Designing a minibinder against aldoketomutase

A glutamate on one of the helices of aldoketomutase stood out in the site studied here, because the starting binder, a 94-residue minibinder, surrounded it with charged, aliphatic and aromatic side chains. All structures and effects on binding described here were computed predictions, and none was measured.

Target sequence: MKFLHSMIRVTDVEKSLHFYTELLGLKLLRKKDYPQGRFTLYYLATEEGEPEIEFTHNWDTQEYTQGNNFGHFAFQVDNIYQLCERLEEAGITILRPPRDGHMAFIKDPNGISIELLQAGDALPPSDKWRNRESVGSW

Starting binder sequence: GEPPRDQSIEGVLLRVKRYSIAMKYAQEAKRLGEGVSPEKVVEKLNAAGPDIPISAEEALRLQRHVREAAGLPTSKEQDAKDARAIAEYLRRNQ

Here is the predicted structure of the unmutated complex.
């Protein structure tokens, strides 16, 4: 058995692709149009051959709700402080700040929760982050 | 809704690049406490892909995103003003 992908539904493709590619560093590997079904699929991964996120863009759907069940994706990152600073400068809210130098939470443009985990040991305390309050829910 | 715009990977990547440029403009305007200009949006987005001029529809959509990201008011009246400015800019620069 091999885990191939998880699928999420997206409404604004360019906004979602910007978030996952330009801000998070994933690659857009391929896309496939299904005009008869009126939807498009996009496939993203950190590298070719890695587990993928599949976007489903239904052309006729403008909104989705999250419900109360779905959890989050998680990514291991090289430097959680640098990434969170870059995300914040790009206008992304850091819902759970990396106070411990180890873990943070954000949401994607579709309301999907994303956990960021520092590779290796937690980073030394940062004055910017160690007392930063959480906001919202994740 | 309508069919996807350009269906090629290259077209998708250009639209993503244009979105990214628009968001950078919005964050800069927000940081400086400045307004945003639909003419500047079109100018920046065409510069990113000079062989593929941006459509009036995509430019207006991105102008709305720019206003939202910059924390500026949005309304039907503002959309109509921006749409007219975009159409005039595109007409003059074709």
């Amino acid at each position: 058995m091999k885990f191939l992908h998880s699928m999420i539904r997206v409404t604004d493709v360019e906004k979602s692709l910007h978030f996952y590619t330009e801000l998070l560093g994933l690659k857009l590997l391929r896309k496939k149009d299904y005009p008869q079904g009126r939807f498009t699929l996009y496939y993203l991964a950190t590298e070719e051959g890695e587990p993928e996120i599949e976007f489903t863009h239904n052309w006729d759907t403008q909104e989705y709700t999250q419900g109360n069940n779905f959890g989050h994706f998680a990514f291991q990152v090289d430097n959680i402080y640098q990434l969170c600073e870059r995300l914040e400068e790009a206008g992304i809210t850091i819902l759970r700040p990396p106070r411990d130098g180890h873990m943070a939470f954000i949401k994607d443009p579709n309301g999907i929760s994303i956990e960021l985990l520092q590779a290796g040991d937690a980073l030394p305390p940062s004055d910017k982050w160690r007392n930063r309050e959480s906001v919202g829910s994740w | 809704g309508e069919p996807p715009r350009d269906q090629s990977i290259e077209g998708v990547l250009l639209r993503v690049k244009r979105y990214s440029i628009a968001m950078k403009y919005a964050q800069e305007a927000k940081r400086l406490g400045e307004g945003v200009s639909p003419e500047k949006v079109v100018e920046k987005l065409n510069a990113a892909g000079p062989d593929i001029p941006i459509s009036a529809e995509e430019a207006l959509r991105l102008q709305r995103h720019v206003r939202e990201a910059a924390g500026l008011p949005t309304s039907k009246e503002q959309d109509a003003k921006d749409a007219r400015a975009i159409a005039e800019y595109l007409r003059r620069n074709q």

The binder's first helix lay across the target's Glu14, Leu17 and His18 and reached the strand carrying Leu28 to Lys31. Its opening loop ran toward the target's Trp59, and its third helix faced Asp12 and Glu14. Every change was made in the binder, and each mutant was built on the best design so far and compared with it.

Mutant 1. Predicted affinity fell after changing valine 16 to isoleucine and tyrosine 19 to methionine, both in the first helix. Ile16 kept the target's Leu17 but traded Glu14 and His18 for Glu22, while Met19 missed Lys15. The binder's Ser20 also lost its hydrogen bond to the target's His18. The fit between the helices may have suffered, though neither change could be blamed alone. Both were dropped.

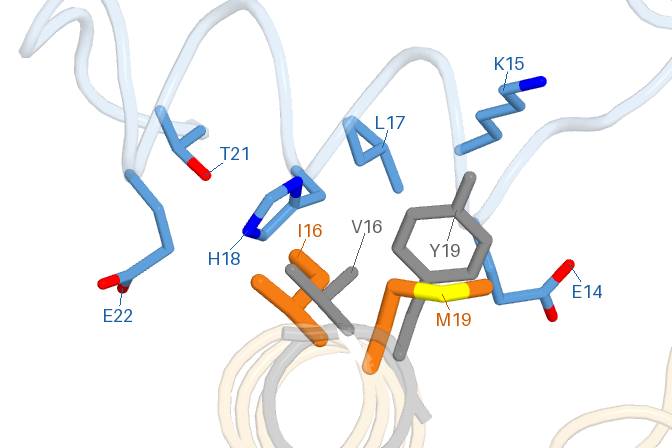
Valine 16 to isoleucine and tyrosine 19 to methionine near the target's Glu14, Leu17 and His18, with old side chains gray, new ones orange and target residues blue. Each close-up shows one of several predicted models, with close polar atoms joined by dashes; the text follows the consensus of the predictions, so the two can differ.

Mutant 2. With isoleucine 9 changed to leucine, the binder's modelled hold stayed about the same. This first-helix position still rested against the target's Leu28 and now also reached Lys31. The two similarly sized hydrophobic side chains seemed to serve equally well, and isoleucine stayed.

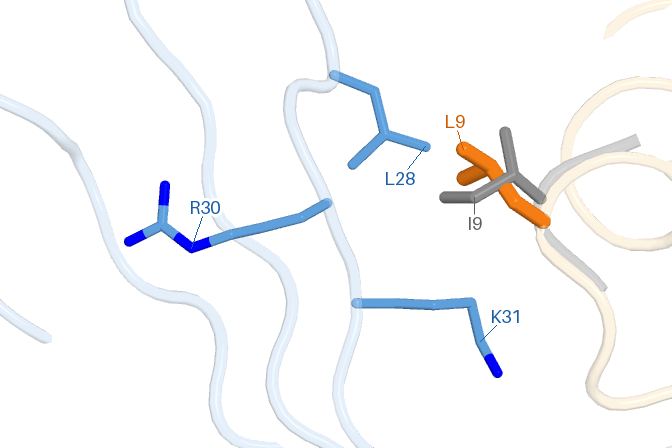
Isoleucine 9 to leucine beside the target's Leu28, Arg30 and Lys31.

Mutant 3. Given arginine 5 to tyrosine and glutamine 27 to methionine, the binder was expected to bind better. In the opening loop, Arg5 had made no lasting contact, whereas Tyr5 lay against the target's Val13 and His57. Met27, in the first helix, met the target's Ala90 as glutamine had. Backbone hydrogen bonds shifted too: the binder's Asp6 gained one to the target's Lys31, and Gly1 lost its own. Either the ring or the less polar partner for Ala90 could have helped. This became the best design so far.

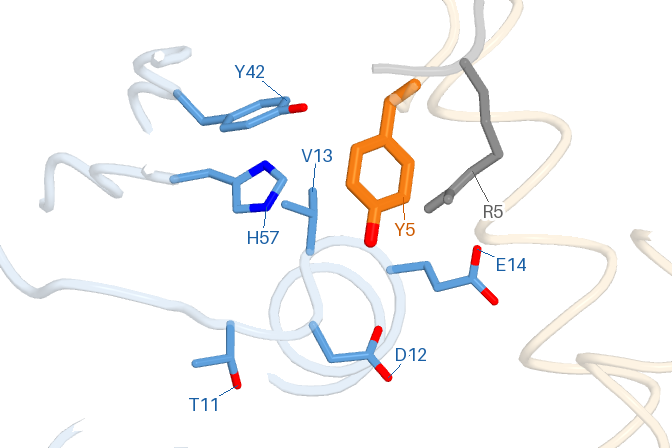
Arginine 5 to tyrosine near the target's Val13, Tyr42 and His57.

Mutant 4. Computed affinity dropped sharply after changing tyrosine 19 to glutamate and arginine 61 to tyrosine, and the binder could no longer be placed reliably. Tyr19 had covered the target's Glu14, Lys15 and His18, and Arg61, in the third helix, had formed a salt bridge with Glu14. Removing a positive charge while adding a negative one near that glutamate was a plausible cause. The pair was discarded.

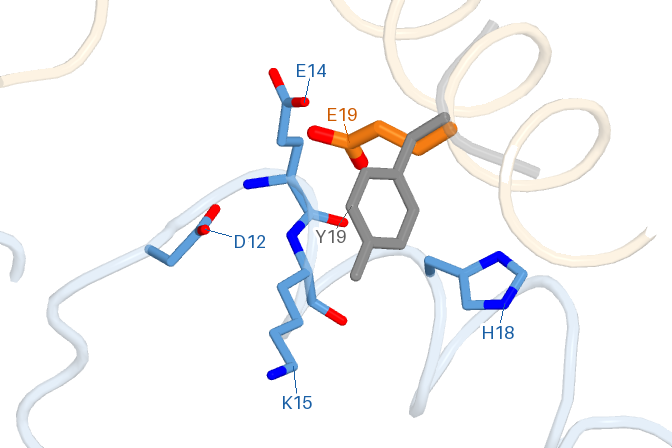
Tyrosine 19 to glutamate, laid onto the earlier design's pose near the target's Glu14, Lys15 and His18.

Mutant 5. With valine 16 changed to tyrosine and serine 20 to glutamate, the predicted hold loosened greatly, leaving no dependable model of the complex. Val16 had nestled against the target's Leu17 and His18, while Ser20 had hydrogen bonded to His18 and touched Glu22. A large ring may have crowded the helices, or the new acid may have repelled Glu22. Neither was kept.

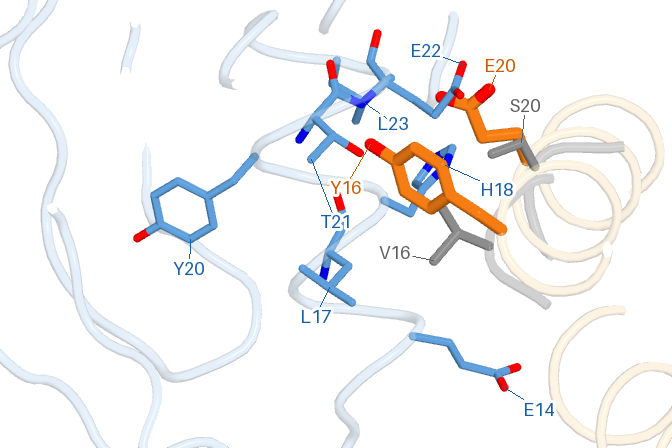
Valine 16 to tyrosine and serine 20 to glutamate, laid onto the earlier design's pose near the target's Leu17, His18 and Glu22.

Mutant 6. Given tyrosine 19 to phenylalanine, the binder was predicted to bind better. The ring stayed against the target's Lys15 and His18 but no longer touched Glu14, and the binder's loop gave up contacts with Trp59 and Lys31. These losses did not explain the gain, though the hydroxyl was apparently dispensable. Phe19 joined the best design so far.

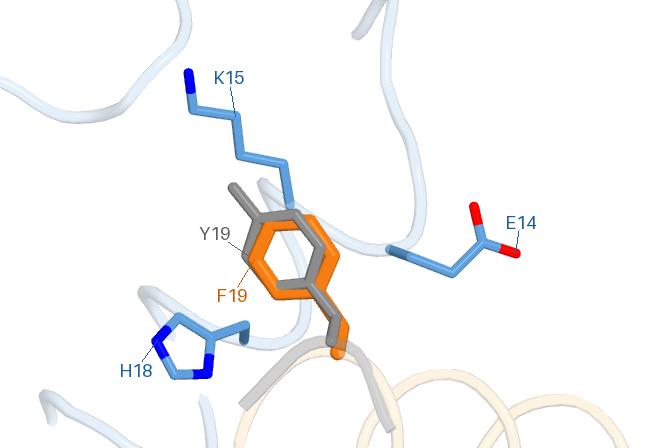
Tyrosine 19 to phenylalanine beside the target's Glu14, Lys15 and His18.

Mutant 7. Predicted affinity declined after changing isoleucine 9 to leucine and phenylalanine 19 to tyrosine. Ile9 had by now settled against the target's Arg30 and Lys31, whereas Leu9 touched only Leu28. Tyr19 regained the target's Glu14. Since leucine had been neutral earlier, undoing the previous gain was a possible cause, but this pair could not prove it and was set aside.

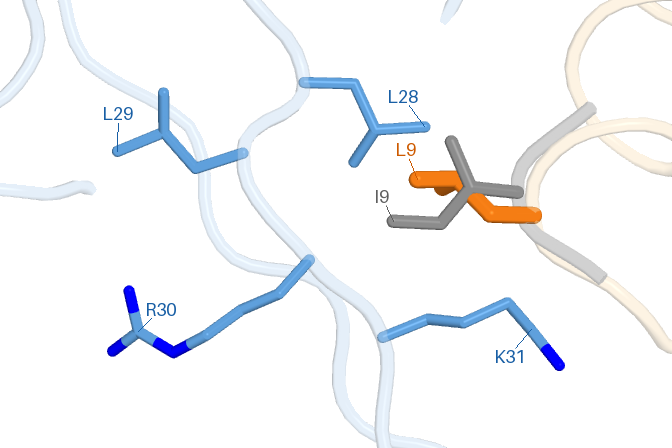
Isoleucine 9 to leucine beside the target's strand from Leu28 to Lys31.

Mutant 8. With methionine 27 changed to arginine, the modelled hold became far looser. Arginine still touched the target's Ala90 and added a hydrogen bond to the backbone of Glu89. However, the binder's Ser20 lost its bond to the target's His18, and the binder's Glu58 came close to the like-charged Glu14. The long, charged side chain may have nudged the whole binder out of position. Methionine stayed.

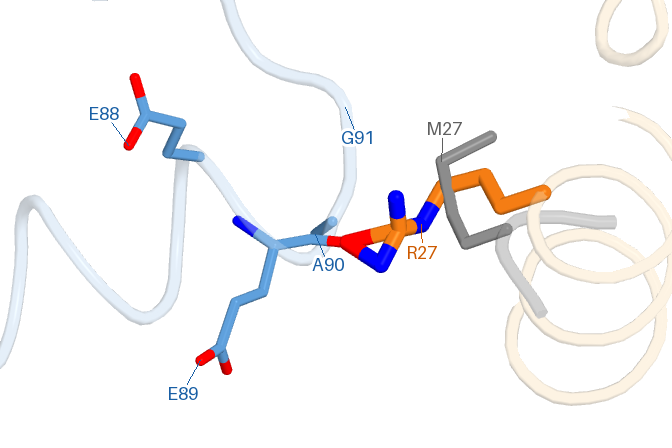
Methionine 27 to arginine near the target's Glu89, Ala90 and Gly91.

Mutant 9. Given isoleucine 9 to phenylalanine and glutamate 39 to alanine, the binder was expected to bind much as before. Phe9 spread over the target's Leu28, Leu29 and Arg30 but left Lys31, and the binder's Leu13 lost Leu28. Position 39, in the second helix, had no regular target partner in either form. The ring seemed to redistribute the packing without improving it, and the pair was not adopted here.

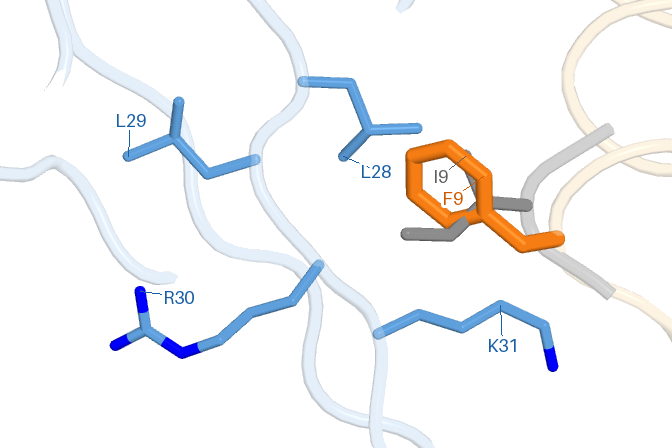
Isoleucine 9 to phenylalanine beside the target's Leu28, Leu29, Arg30 and Lys31.

Mutant 10. Computed affinity fell steeply after changing histidine 65 to arginine in the third helix. His65 had hydrogen bonded to the target's Asp12, and arginine formed salt bridges with both Asp12 and Glu14. That looked attractive, but the binder's Val12 lost contact with the target's Tyr42. The contacts did not account for so large a loss; perhaps another arginine fitted poorly where the binder's Arg15 and Arg61 already met Glu14. Histidine was retained.

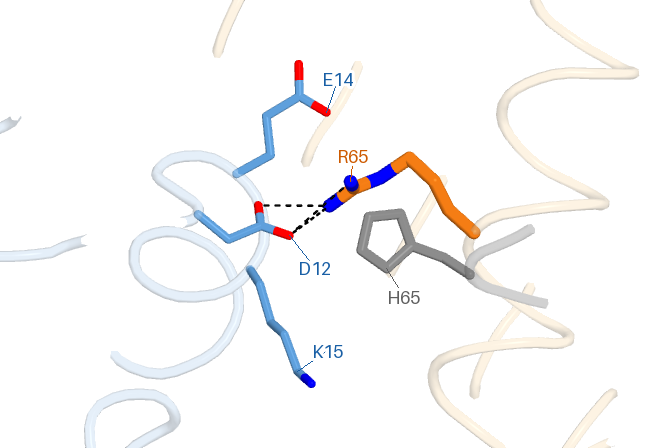
Histidine 65 to arginine near the target's Asp12, Glu14 and Lys15.

Mutant 11. With glutamine 7 changed to glycine, isoleucine 9 to phenylalanine, glutamate 39 to alanine and glutamate 57 to arginine, the predicted hold tightened. Gly7 preserved the backbone hydrogen bond to the target's Lys31, and Phe9 covered Leu28 through Lys31. In the binder's loop, Tyr5 gained the target's Trp59, and Asp6 leaned on and hydrogen bonded to Tyr42. Neither Ala39 nor the third-helix Arg57 made steady contact. Because the changes at 9 and 39 had been neutral together, glycine's flexibility may have let the loop settle, although Arg57 or the combination could also have contributed. All four entered the best design so far.

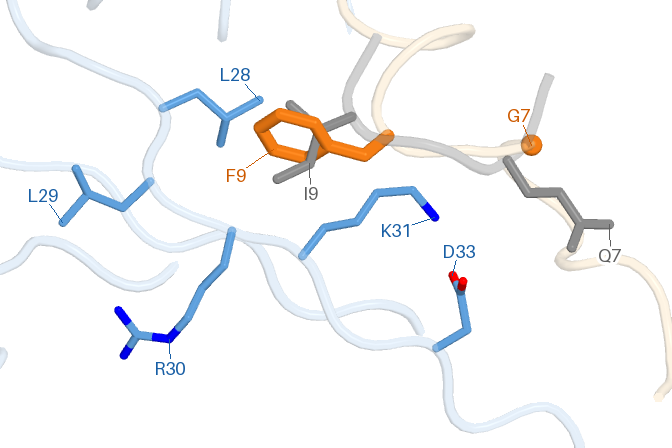
Isoleucine 9 to phenylalanine and glutamine 7 to glycine along the target's Leu28 to Lys31 and Asp33.

Mutant 12. Given glycine 7 to glutamate and phenylalanine 9 to isoleucine, the binder was predicted to bind less well. Glu7 kept the backbone bond to the target's Lys31, but Ile9 reached only Leu28 and Arg30. The binder's Tyr5 left Trp59 and its Asp6 left Tyr42, while its first residues moved onto the target's His57 and Trp59. This suggested that positions 7 and 9, singly or together, set how the loop lay. Both changes were dropped.

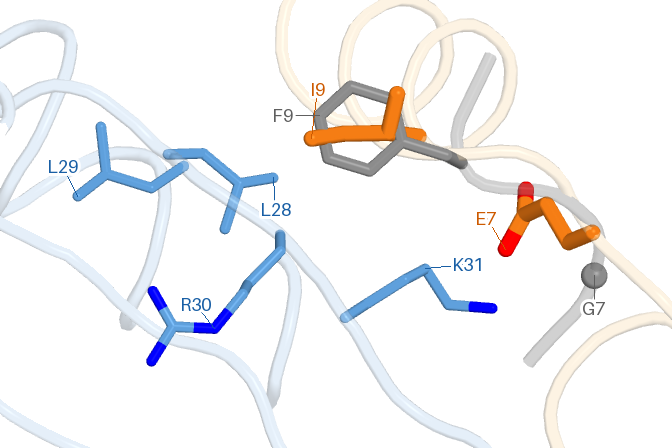
Phenylalanine 9 to isoleucine and glycine 7 to glutamate beside the target's Leu28 to Lys31.

Mutant 13. Predicted affinity was essentially unchanged after changing phenylalanine 19 to tyrosine. Both rings touched the target's Glu14, Lys15 and His18, although the binder's Val16 lost Glu14 and its Ala69 lost Lys15. Phenylalanine stayed, but its advantage in mutant 6 apparently depended on the rest of the design.

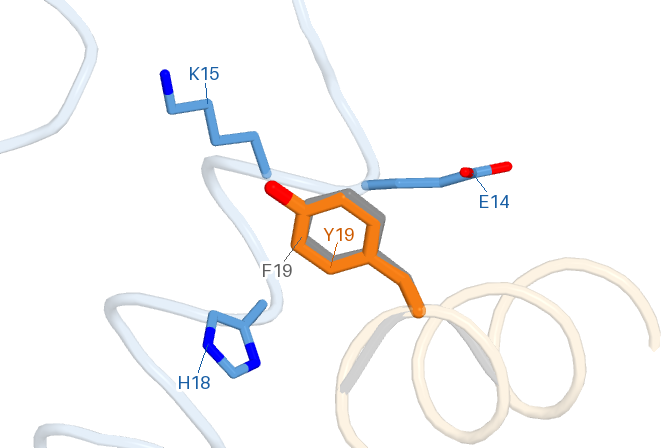
Phenylalanine 19 to tyrosine beside the target's Glu14, Lys15 and His18.

Mutant 14. With alanine 69 changed to proline, the modelled hold weakened. Both residues touched the target's Lys15, but the binder's His65 no longer rested on Asp12 and its Val16 left Glu14. Proline cannot donate a backbone hydrogen bond, so it may have distorted the third helix. Alanine remained.

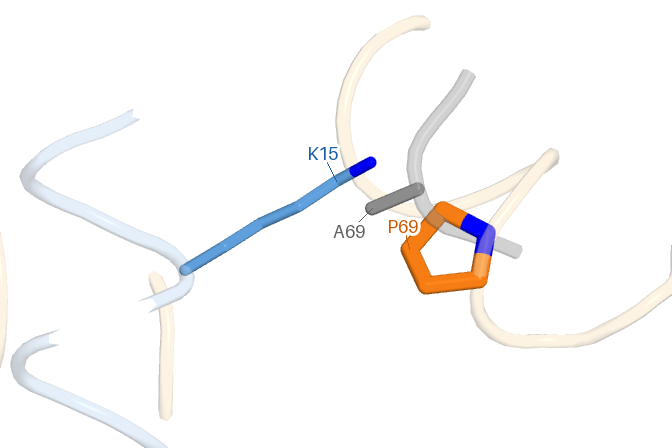
Alanine 69 to proline beside the target's Lys15.

Mutant 15. Given glutamate 2 to glutamine, phenylalanine 9 to tyrosine, arginine 15 to lysine and phenylalanine 19 to tyrosine, the binder was expected to bind worse. Position 2 lost a glancing contact with the target's Pro35. Tyr9 hydrogen bonded to the target's Leu28 backbone but left Leu29 and Lys31, while Tyr19 kept the old ring's partners. The binder's new lysine touched the target's Glu14 without arginine's salt bridge, and the binder's Glu58 drew near that acid. The missing bridge was one of several possible causes, and none of the changes was kept.

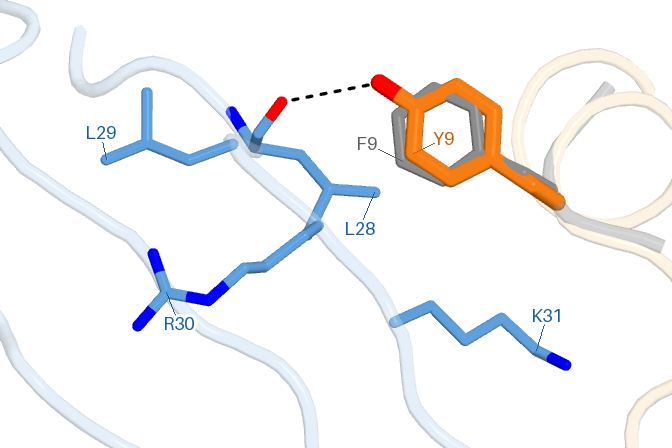
Phenylalanine 9 to tyrosine beside the target's Leu28, Leu29, Arg30 and Lys31.

Mutant 16. Computed affinity was greatly reduced after changing tyrosine 5 to isoleucine and phenylalanine 19 to tryptophan. Tyr5 had lain against the target's His57 and Trp59, but Ile5 found no stable partner. Trp19 still met the target's Glu14, Lys15 and His18, while the binder's Val16 and Ala69 lost contacts nearby. Losing the loop's ring seemed a likely cost, though tryptophan's bulk may also have mattered. The pair was rejected.

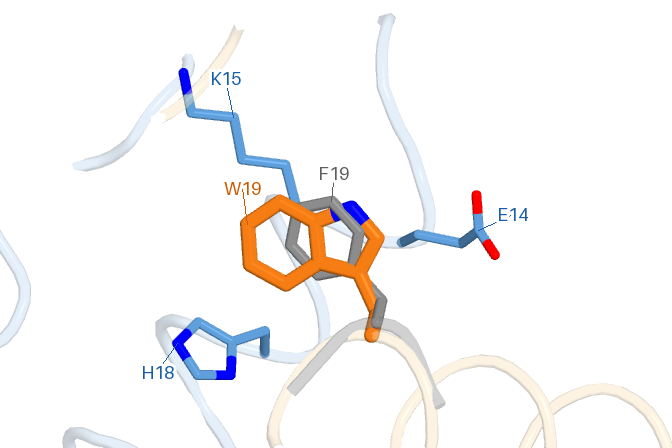
Phenylalanine 19 to tryptophan beside the target's Glu14, Lys15 and His18.

Mutant 17. With arginine 15 changed to histidine in the first helix, the predicted hold slackened. Histidine, shorter and mostly uncharged, touched the target's Glu14 but made no salt bridge. The binder's Tyr5 and Asp6 also lost the target's Trp59 and Tyr42, respectively. As with lysine, the result suggested that arginine's reach and charge suited this position, and arginine stayed.

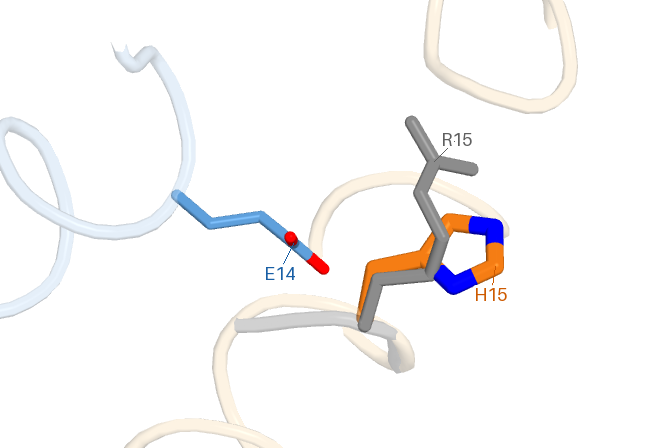
Arginine 15 to histidine beside the target's Glu14.

Mutant 18. Given aspartate 6 to glutamate and phenylalanine 19 to methionine, the binder was predicted to bind far worse. Asp6 had hydrogen bonded to the target's Thr40, Tyr42 and His57, whereas Glu6 held none of them. Met19 missed the target's Lys15, as in mutant 1, and the binder's Tyr5 left Trp59. An acid longer by one carbon may have overshot its partners, but the missing ring could have shared the blame. Neither change was kept.

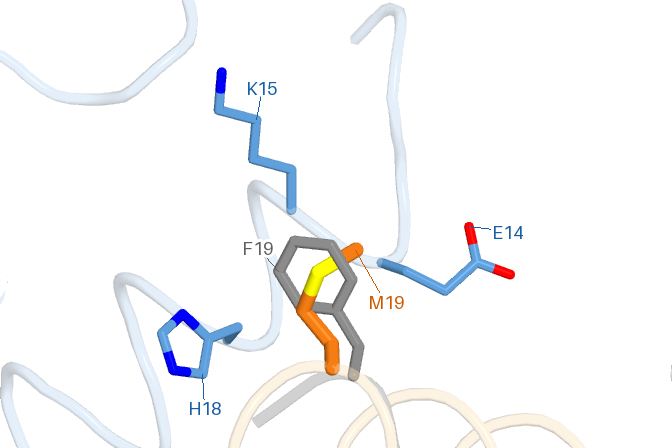
Phenylalanine 19 to methionine beside the target's Glu14, Lys15 and His18.

The best design overall was mutant 11, which had a confidently modelled interface and was predicted to bind far better than the start. It carried the new residues Tyr5, Gly7, Phe9, Phe19, Met27, Ala39 and Arg57.

Final binder sequence: GEPPYDGSFEGVLLRVKRFSIAMKYAMEAKRLGEGVSPAKVVEKLNAAGPDIPISAREALRLQRHVREAAGLPTSKEQDAKDARAIAEYLRRNQ

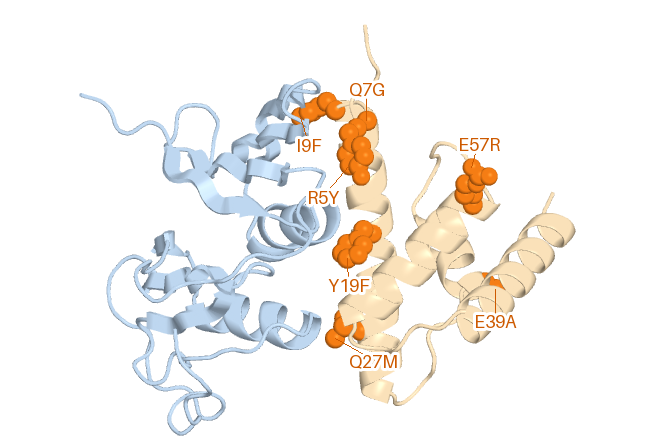
The whole final complex, with the target pale blue, the binder pale orange and side chains that differ from the start as orange spheres.

Around the target's Asp12 and Glu14, the predictions favored arginine at binder position 15 and histidine at 65, with Arg61 supplying another salt bridge. Along the same target helix, they favored compact Val16 and Ser20 beside Leu17 and His18, and phenylalanine or tyrosine at 19 over Lys15 and His18. Binder position 27 suited methionine against the target's Ala90, with the binder's Arg31 bonding to the nearby Glu89 backbone.

Toward the target's strands, the predictions favored a hydrophobic residue at binder position 9 and a loop with tyrosine at 5 against His57 and Trp59, aspartate at 6 bonding to Thr40, Tyr42 and His57, and glycine at 7 beside Lys31. These preferences, like those at 16, 20 and 61, rested largely on combined changes.

The clearest things to avoid in the binder were arginine at 27 or 65, histidine at 15 and proline at 69. With less certainty, the predictions also disfavored acids at 19 or 20, a bulky ring at 16, a longer acid at 6, and losing the ring at 5 or 19.